The target is an ACT domain-containing protein from Armatimonadota.

Target sequence: MTEITLPRRVVLLETDERAGLVAELTVVCAAEGISLEITTGSGHVLLTFAADDRTVERLRPGLESVPGVGRVRFYQVLPRRAPSVTPPF

Starting nanobody, numbered sequentially along the chain: QVQLQESGGGLVQAGGSLRLSCAASGREGMIIAMAWFRQTPGKEREFVAAISITGDFRLYADSVKGRLTISRGNAKNTVSLQMNVLKPDDTAVYYCAAYFIVSYQVLMYWGQGTQVTVSS

Modelled complex:
């Protein structure tokens, strides 16, 4: 009756600018089976995806291990305005 | 628009080997990674292995480390999965996936799957 909705996560990675970085980050995320969006900028990469806390905890060391990745910050996107409480079951 | 064609599946005895291949065509954007997943009936699709397009970065599920090897194929946009010391538990439909970057999105495409059956 109630469908489980995974929280949206935003991950900001401080990075070197090098060829292959985005592909390597994609490989790490593929291992967790997540669909992701990537935005790149000077010295950083922004990842956006839906995942539970366990998936985030598995991703953290994988992302941090990619060569050229420095500081990694995880954020959870909160709804702008939450609807009323879902009925119990 | 993007099509993935898997090959190399079949029936093999336990302890045997198979080599799966997958080719991606219909190029929109740039392929940045390719992967293999597998699925048994009644279970969710399980990650097996992934490789960056340069071939320099590979990742494996713990259940297949040391037995399965992902590599770039000889042809452009091709990936292979060498499967050694196969076990009945490796029986599944194996799906190829390809990851493309278009603008600021990574798009994932799936193949139709190829059956691997390992008999005891």
């Amino acid at each position: 009756m109630t469908e489980i909705t995974l929280p949206r996560r935003v991950v900001l990675l401080e990075t070197d600018e090098r060829a292959g970085l985005v592909a390597e980050l994609t490989v790490v995320c593929a291992a967790e089976g997540i669909s992701l969006e990537i935005t790149t900028g000077s010295g950083h990469v922004l990842l956006t995806f839906a995942a539970d806390d366990r998936t985030v905890e598995r991703l953290r060391p994988g992302l941090e291990s990619v060569p050229g990745v420095g500081r990694v910050r995880f954020y959870q996107v909160l709804p702008r305005r939450a609807p009323s409480v879902t009925p119990p079951f | 628009q993007v099509q993935l064609q898997e090959s190399g599946g079949g029936l093999v005895q336990a302890g045997g080997s198979l080599r799966l291949s997958c080719a991606a065509s219909g190029r929109e954007g740039m392929i940045i990674a390719m992967a293999w997943f597998r699925q048994t009936p009644g279970k969710e699709r399980e990650f097996v292995a992934a490789i960056s397009i340069t071939g320099d970065f590979r990742l494996y599920a713990d259940s297949v480390k040391g037995r399965l090897t992902i590599s770039r194929g000889n042809a452009k946009n091709t990936v292979s999965l060498q499967m050694n010391v196969l076990k009945p538990d490796d029986t599944a439909v194996y799906y190829c996936a390809a990851y493309f970057i278009v603008s600021y999105q990574v798009l994932m495409y799936w193949g139709q799957g190829t059956q691997v059956t390992v008999s005891s």

All structures here are computer models, and every effect on binding is predicted from them rather than measured.

The first variant is Y99F+I101M+Y104V+V106H, all in the binder's CDR3. Tyr99 rests on target Thr26 and Ala30, Ile101 grazes target Val22, Tyr104 forms a backbone hydrogen bond with target Ile38, and Val106 packs against that same isoleucine. The combination is predicted to weaken binding and yields no reliable pose. Polar histidine may suit Ile38 poorly, but the replacements cannot be separated. The starting design remains the incumbent.

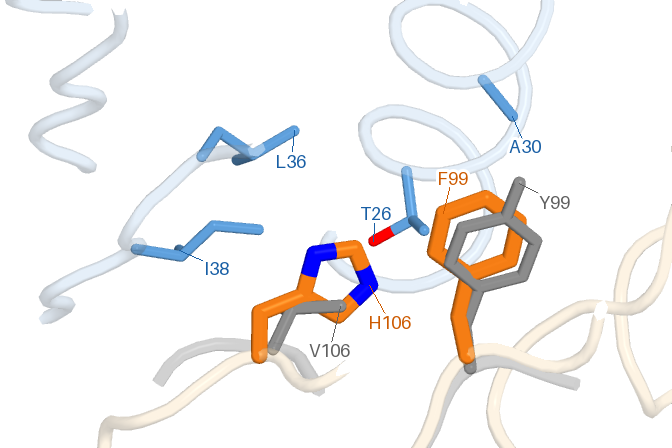
V106H and Y99F near target Thr26, Ala30, Leu36 and Ile38, with old side chains gray, new ones orange and target residues blue. Here and below, any dashes link polar atoms that lie close in one sampled model; the text counts only contacts that most of the models share.

A50Y+S52L alters CDR2, where Ala50 packs on target Val27 and Ser52 lightly touches target Ala23 and Val27. This variant is less likely to bind, by the model, and is set aside. Its placement is uncertain, though two larger side chains could plausibly crowd the target helix bearing these residues.

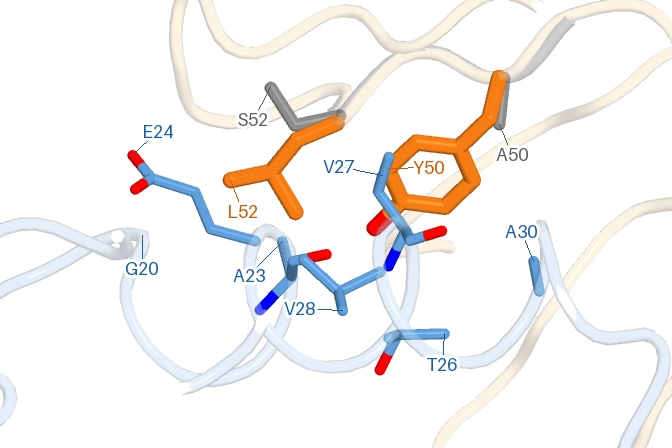
A50Y and S52L laid onto the earlier design's pose, near target Ala23, Glu24, Val27 and Ala30.

In F57Y+Y99M, CDR2 Phe57 starts against target Glu24, Val27 and Val28, and CDR3 Tyr99 against target Thr26 and Ala30. Predicted affinity increases, making this the incumbent. Tyr57 keeps Glu24 and Val27 but leaves Val28, while Met99 retains its predecessor's partners. Binder Met108 gains packing on target Ala30 and a backbone hydrogen bond to target Ser35, as framework Phe47 loses Ala30. Flexible methionine may let CDR3 settle closer, although neither replacement is tested alone.

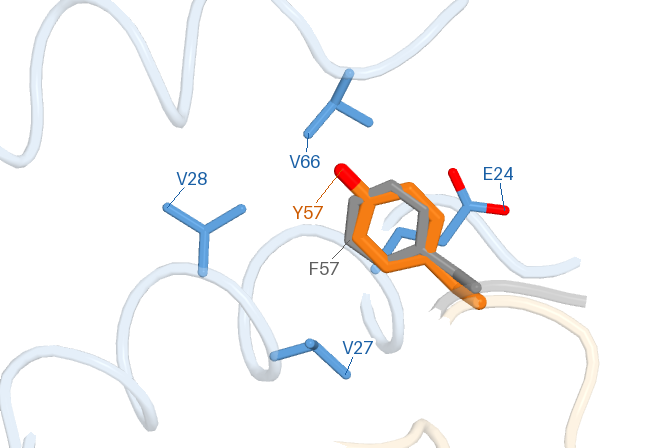
F57Y with target Glu24, Val27, Val28 and Val66.

L59F replaces a CDR2 leucine that packs on target Val27. It is predicted to impair binding severely, and no dependable pose emerges. Both side chains are hydrophobic, so the likely difficulty is fitting a broad, rigid ring against the helix. Leu59 stays.

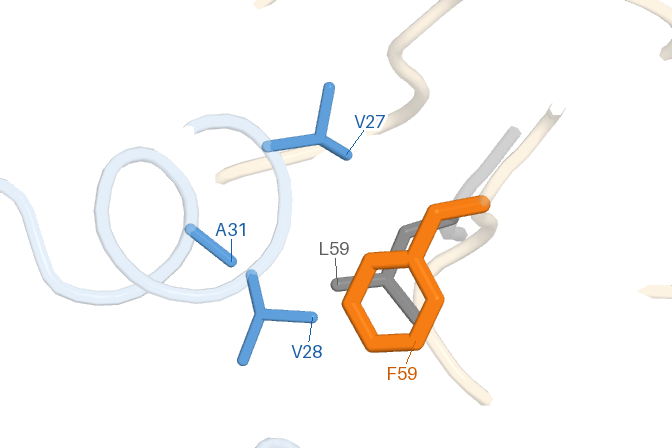
L59F with target Val27, Val28 and Ala31.

I32Y+Y57L changes CDR1 Ile32, which contacts target Thr26, and CDR2 Tyr57, which lies on target Glu24 and Val27. Predicted affinity decreases sharply, and the pair is dropped. The model cannot place this binder with confidence; excess bulk at 32, loss of the ring at 57, or both could be responsible.

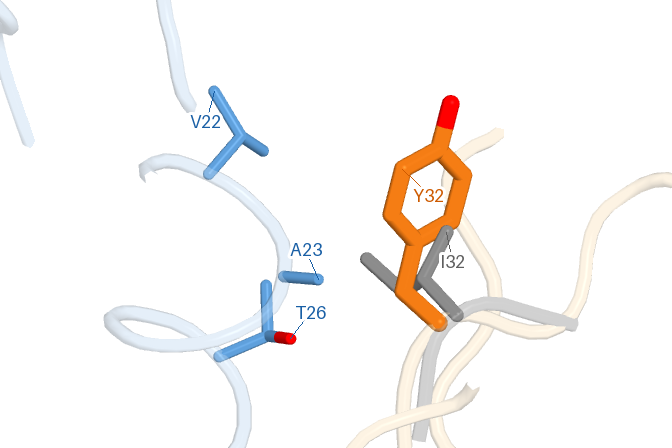
I32Y with target Val22, Ala23 and Thr26.

The variant I51Y+Y57I pairs replacement of CDR2 Ile51, only marginally in contact with target Val27, with another replacement of Tyr57 over target Glu24 and Val27. It is predicted to be strongly deleterious, leaving the incumbent in place. No clear binding mode results. An aliphatic residue may again substitute poorly for the ring at 57, but tyrosine at 51 could also distort the loop.

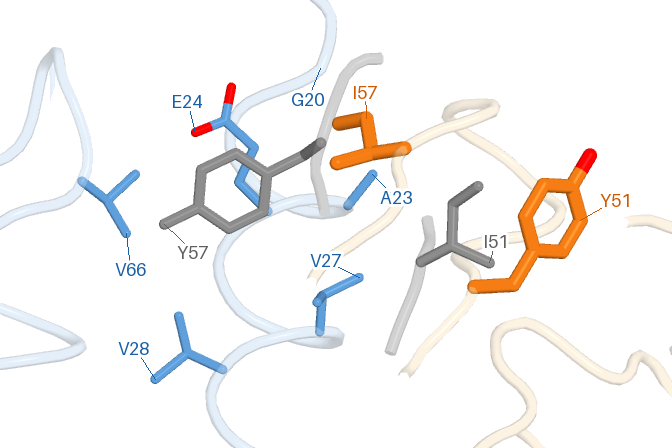
Y57I and I51Y near target Ala23, Glu24, Val27, Val28 and Val66.

I32L+A50P+L59F+M99Y spans all three CDRs. Ile32 touches target Thr26, Ala50 now only brushes target Val27 and Ala30, Leu59 packs on Val27, and Met99 covers Thr26 and Ala30. By the model, the variant is far less likely to bind, and it is discarded without a credible pose. L59F had a similar predicted effect alone and could account for this, so little is learned about the other replacements.

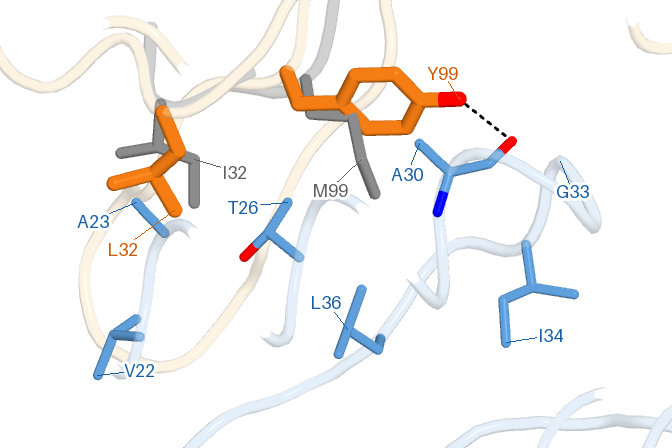
M99Y and I32L near target Ala23, Thr26, Ala30 and Leu36.

S52G removes the small CDR2 side chain that skims target Ala23 and Val27. The replacement is predicted to be neutral, and the incumbent keeps serine. Gly52 remains faintly in touch with Val27, while binder Met99 picks up target Cys29 and framework Trp110 reaches target Gly33. These additions bring no evident benefit, and the serine hydroxyl appears dispensable at this stage.

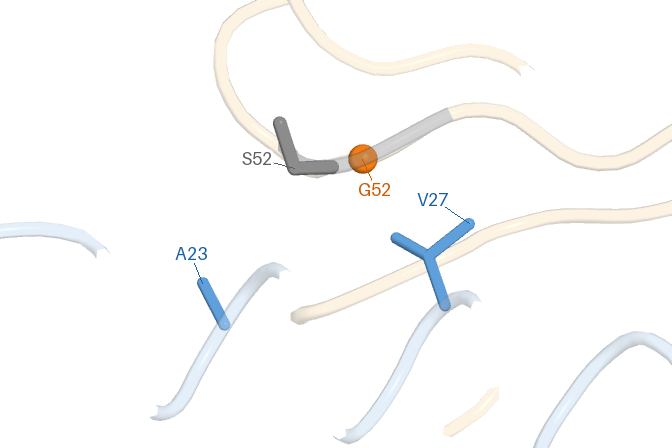
S52G with target Ala23 and Val27.

I32L is next made alone, exchanging the CDR1 isoleucine on target Thr26 for its isomer. This is predicted to strengthen binding greatly and is carried forward. Leu32 packs on both Ala23 and Thr26 of the target, and neighboring binder Ala33 comes against Thr26. Moving the branch one carbon away from the backbone probably lets CDR1 fit the helix more closely. The earlier combination evidently masked this predicted benefit.

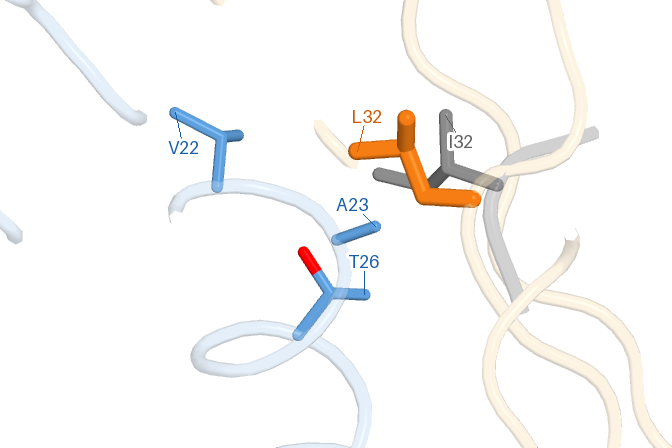
I32L with target Val22, Ala23 and Thr26.

With S52M, a long hydrophobic side chain takes the place of the CDR2 serine at the edge of target Ala23 and Val27. A large decrease in predicted affinity follows, so Ser52 is retained. The complex has no well-defined pose. Given the tolerance of glycine and the result of the leucine-containing variant, this position seems to have room only for a small residue.

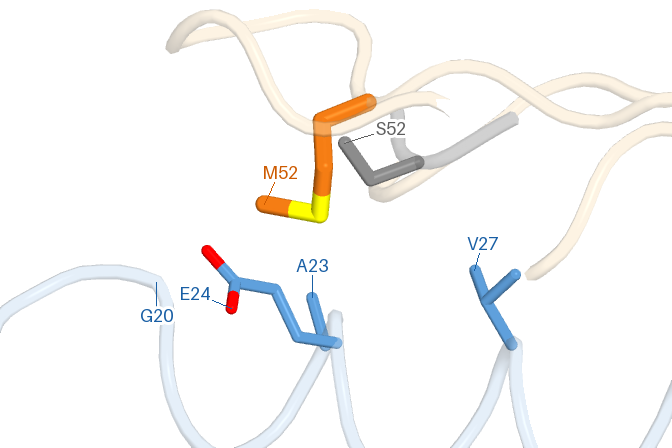
S52M with target Gly20, Ala23, Glu24 and Val27.

L32F places an aromatic ring where CDR1 Leu32 meets target Ala23 and Thr26. It is predicted to weaken binding markedly and is not adopted. Phe32 nevertheless keeps both partners and adds target Val22, and binder Met99 gains target Cys29. The contacts do not explain the result; the ring may simply fit less comfortably than leucine.

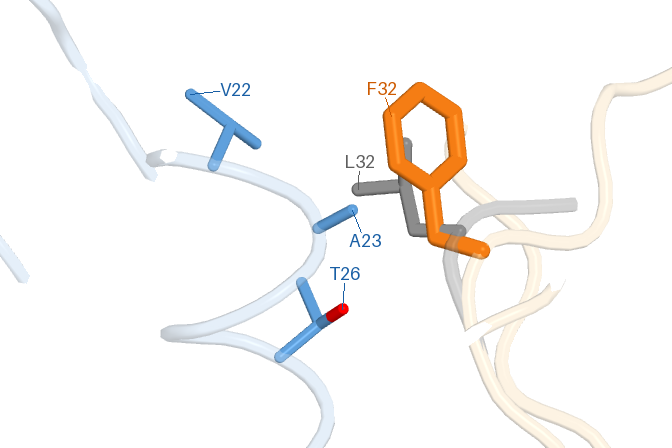
L32F with target Val22, Ala23 and Thr26.

A33S+Y104N affects both the helix and the strand of the target. CDR1 Ala33 packs on target Thr26 and Val27, while CDR3 Tyr104 lies against target Glu37 and bonds through its backbone to target Ile38. The pair is predicted to improve binding and becomes the incumbent. Ser33 hydrogen-bonds to Thr26 while staying on Val27. Asn104 gives up the Glu37 packing but preserves the backbone bond, suggesting that the ring is unnecessary. Binder Ser52 also gains target Glu24, and Tyr57 gains target Pro67. The new hydrogen bond is a plausible contributor, though its effect is not isolated.

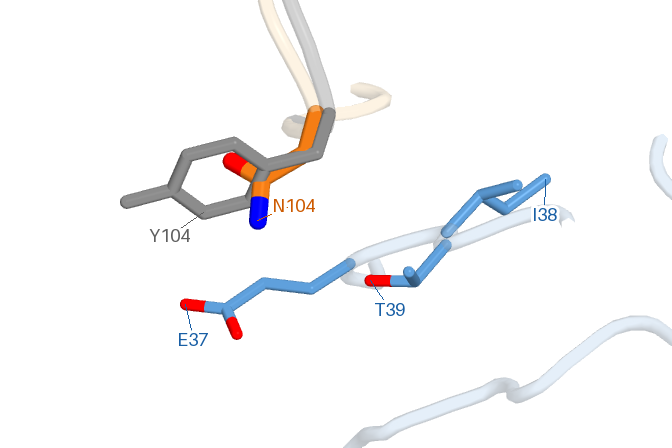
Y104N with target Glu37, Ile38 and Thr39.

I53Q+Y57R returns to CDR2, where Ile53 just reaches target Ala23 and Tyr57 now spans target Glu24, Val27, Val66 and Pro67. The model makes this variant much less likely to bind, and the incumbent stands. Gln53 has no stable contact. Arg57 hydrogen-bonds to target Ser65 but loses Pro67, binder Leu59 leaves Val27, and binder Asp56 lies near the similarly charged Glu24. Lost packing and charge repulsion may together outweigh the added bond.

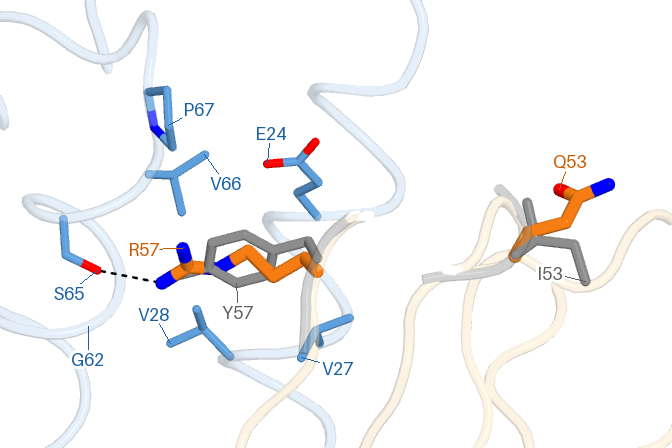
Y57R and I53Q near target Glu24, Val27, Ser65, Val66 and Pro67.

R58T+Q105I replaces CDR2 Arg58, which has no persistent target contact, and CDR3 Gln105, which hydrogen-bonds to target Glu37. Predicted affinity is essentially unchanged, and neither replacement is kept. Thr58 also stays clear of the target, while Ile105 packs against Glu37. Nonpolar contact with the glutamate's carbon chain may roughly compensate for the hydrogen bond.

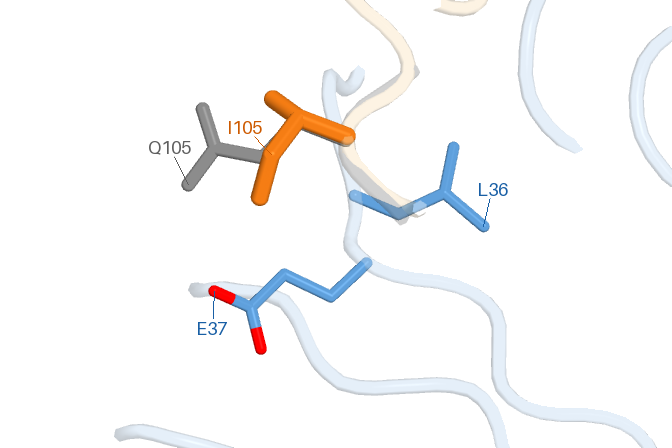
Q105I with target Leu36 and Glu37.

In L32R+Y57S, the residues exchanged are CDR1 Leu32, on target Ala23 and Thr26, and CDR2 Tyr57, on target Glu24, Val27, Val66 and Pro67. The variant is predicted to impair binding heavily and is rejected. No trustworthy pose is obtained. Arginine brings charge to a largely nonpolar patch and serine removes a broad packing surface, either of which could be costly.

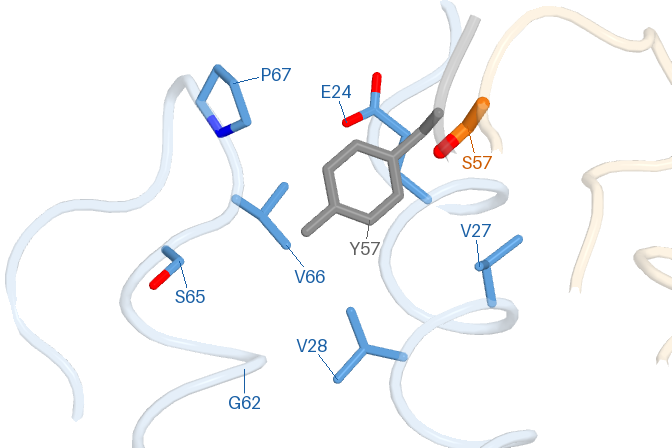
Y57S with target Glu24, Val27, Val66 and Pro67.

L59N+L107F alters CDR2 Leu59, packed on target Val27, and CDR3 Leu107, in slight contact with target Ser35. These replacements are together predicted to be highly deleterious, so the incumbent is unchanged. Asn59 only grazes target Val27 and Ala31, Phe107 makes no lasting contact, and binder Met108 loses its backbone bond to Ser35. Poorer hydrophobic coverage of the helix and an uncompensated hydrogen bond loss are both possible causes.

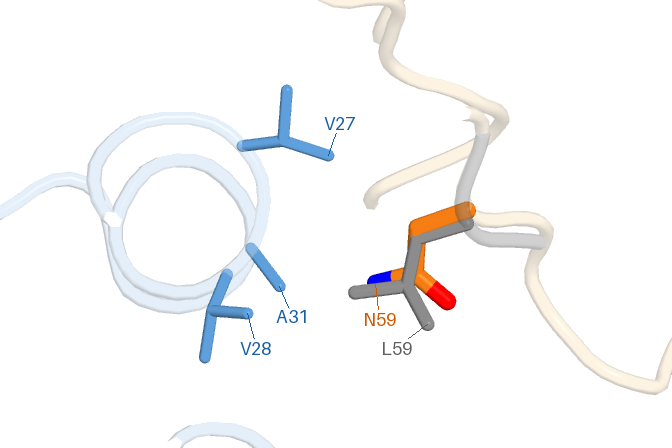
L59N with target Val27, Val28 and Ala31.

M30G+M34I+D56S+L107N combines replacements of CDR1 Met30 and Met34, neither steadily touching the target, with those of CDR2 Asp56 and CDR3 Leu107, which sit at the fringes of target Glu24 and Ser35, respectively. The set is predicted to be beneficial and becomes the incumbent. Gly30 and Ile34 remain outside the interface. Ser56 hydrogen-bonds to Glu24, and Asn107 to Ser35, although the bond from binder Met108 to Ser35 is lost. Exchanging an acid beside Glu24 for a hydrogen bond donor is a reasonable explanation, but no single replacement can be credited.

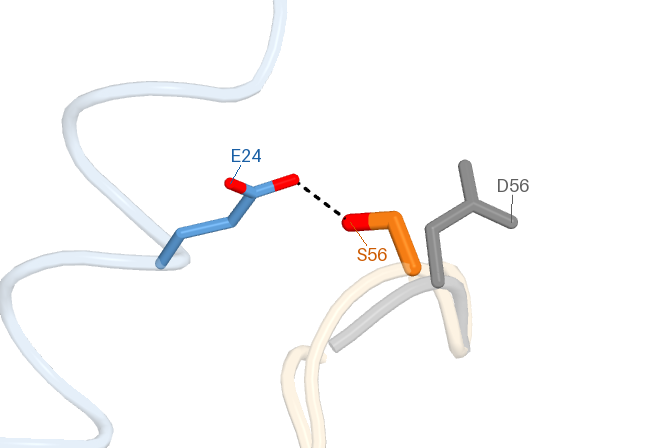
D56S with target Glu24.

This variant is the best overall, with a confidently modelled interface and a predicted affinity far above that of the starting design. It carries M30G+I32L+A33S+M34I+D56S+F57Y+Y99M+Y104N+L107N.

Final sequence: QVQLQESGGGLVQAGGSLRLSCAASGREGGILSIAWFRQTPGKEREFVAAISITGSYRLYADSVKGRLTISRGNAKNTVSLQMNVLKPDDTAVYYCAAMFIVSNQVNMYWGQGTQVTVSS

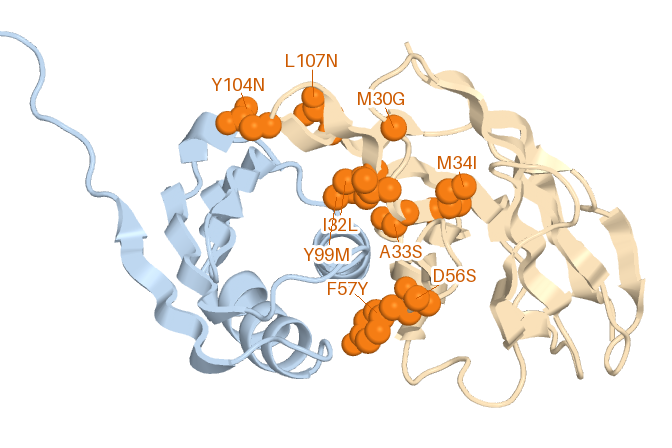
The whole final complex, with the target pale blue, the binder pale orange and side chains that differ from the start as orange spheres.

The predictions favor a binder that covers the target helix from Ala23 to Ala31 with closely fitted, mostly nonpolar side chains. Binder Leu32 on target Ala23 and Thr26 has the clearest individual support. Binder Leu59 on target Val27, Met99 on target Thr26, Cys29 and Ala30, and Phe47 and Met108 near the helix end extend this surface. An aromatic residue appears preferable at binder position 57, where tyrosine bridges target Glu24, Val27, Val66 and Pro67, although every replacement there comes with a second change. Position 52 should stay small.

The favored polar groups are uncharged: binder Ser33 for target Thr26, Ser56 for target Glu24 and Asn107 for target Ser35, each supported only in combination. Along the target strand, binder Asn104 and Val106 form backbone hydrogen bonds with Ile38 and Leu36, respectively, and the valine packs on both, while position 105 seems to accept glutamine or isoleucine. The predictions argue most directly against phenylalanine at binder positions 32 and 59 and a long side chain at 52, and more tentatively against arginine at 32 or 57, a polar residue at 59 and an acid beside target Glu24.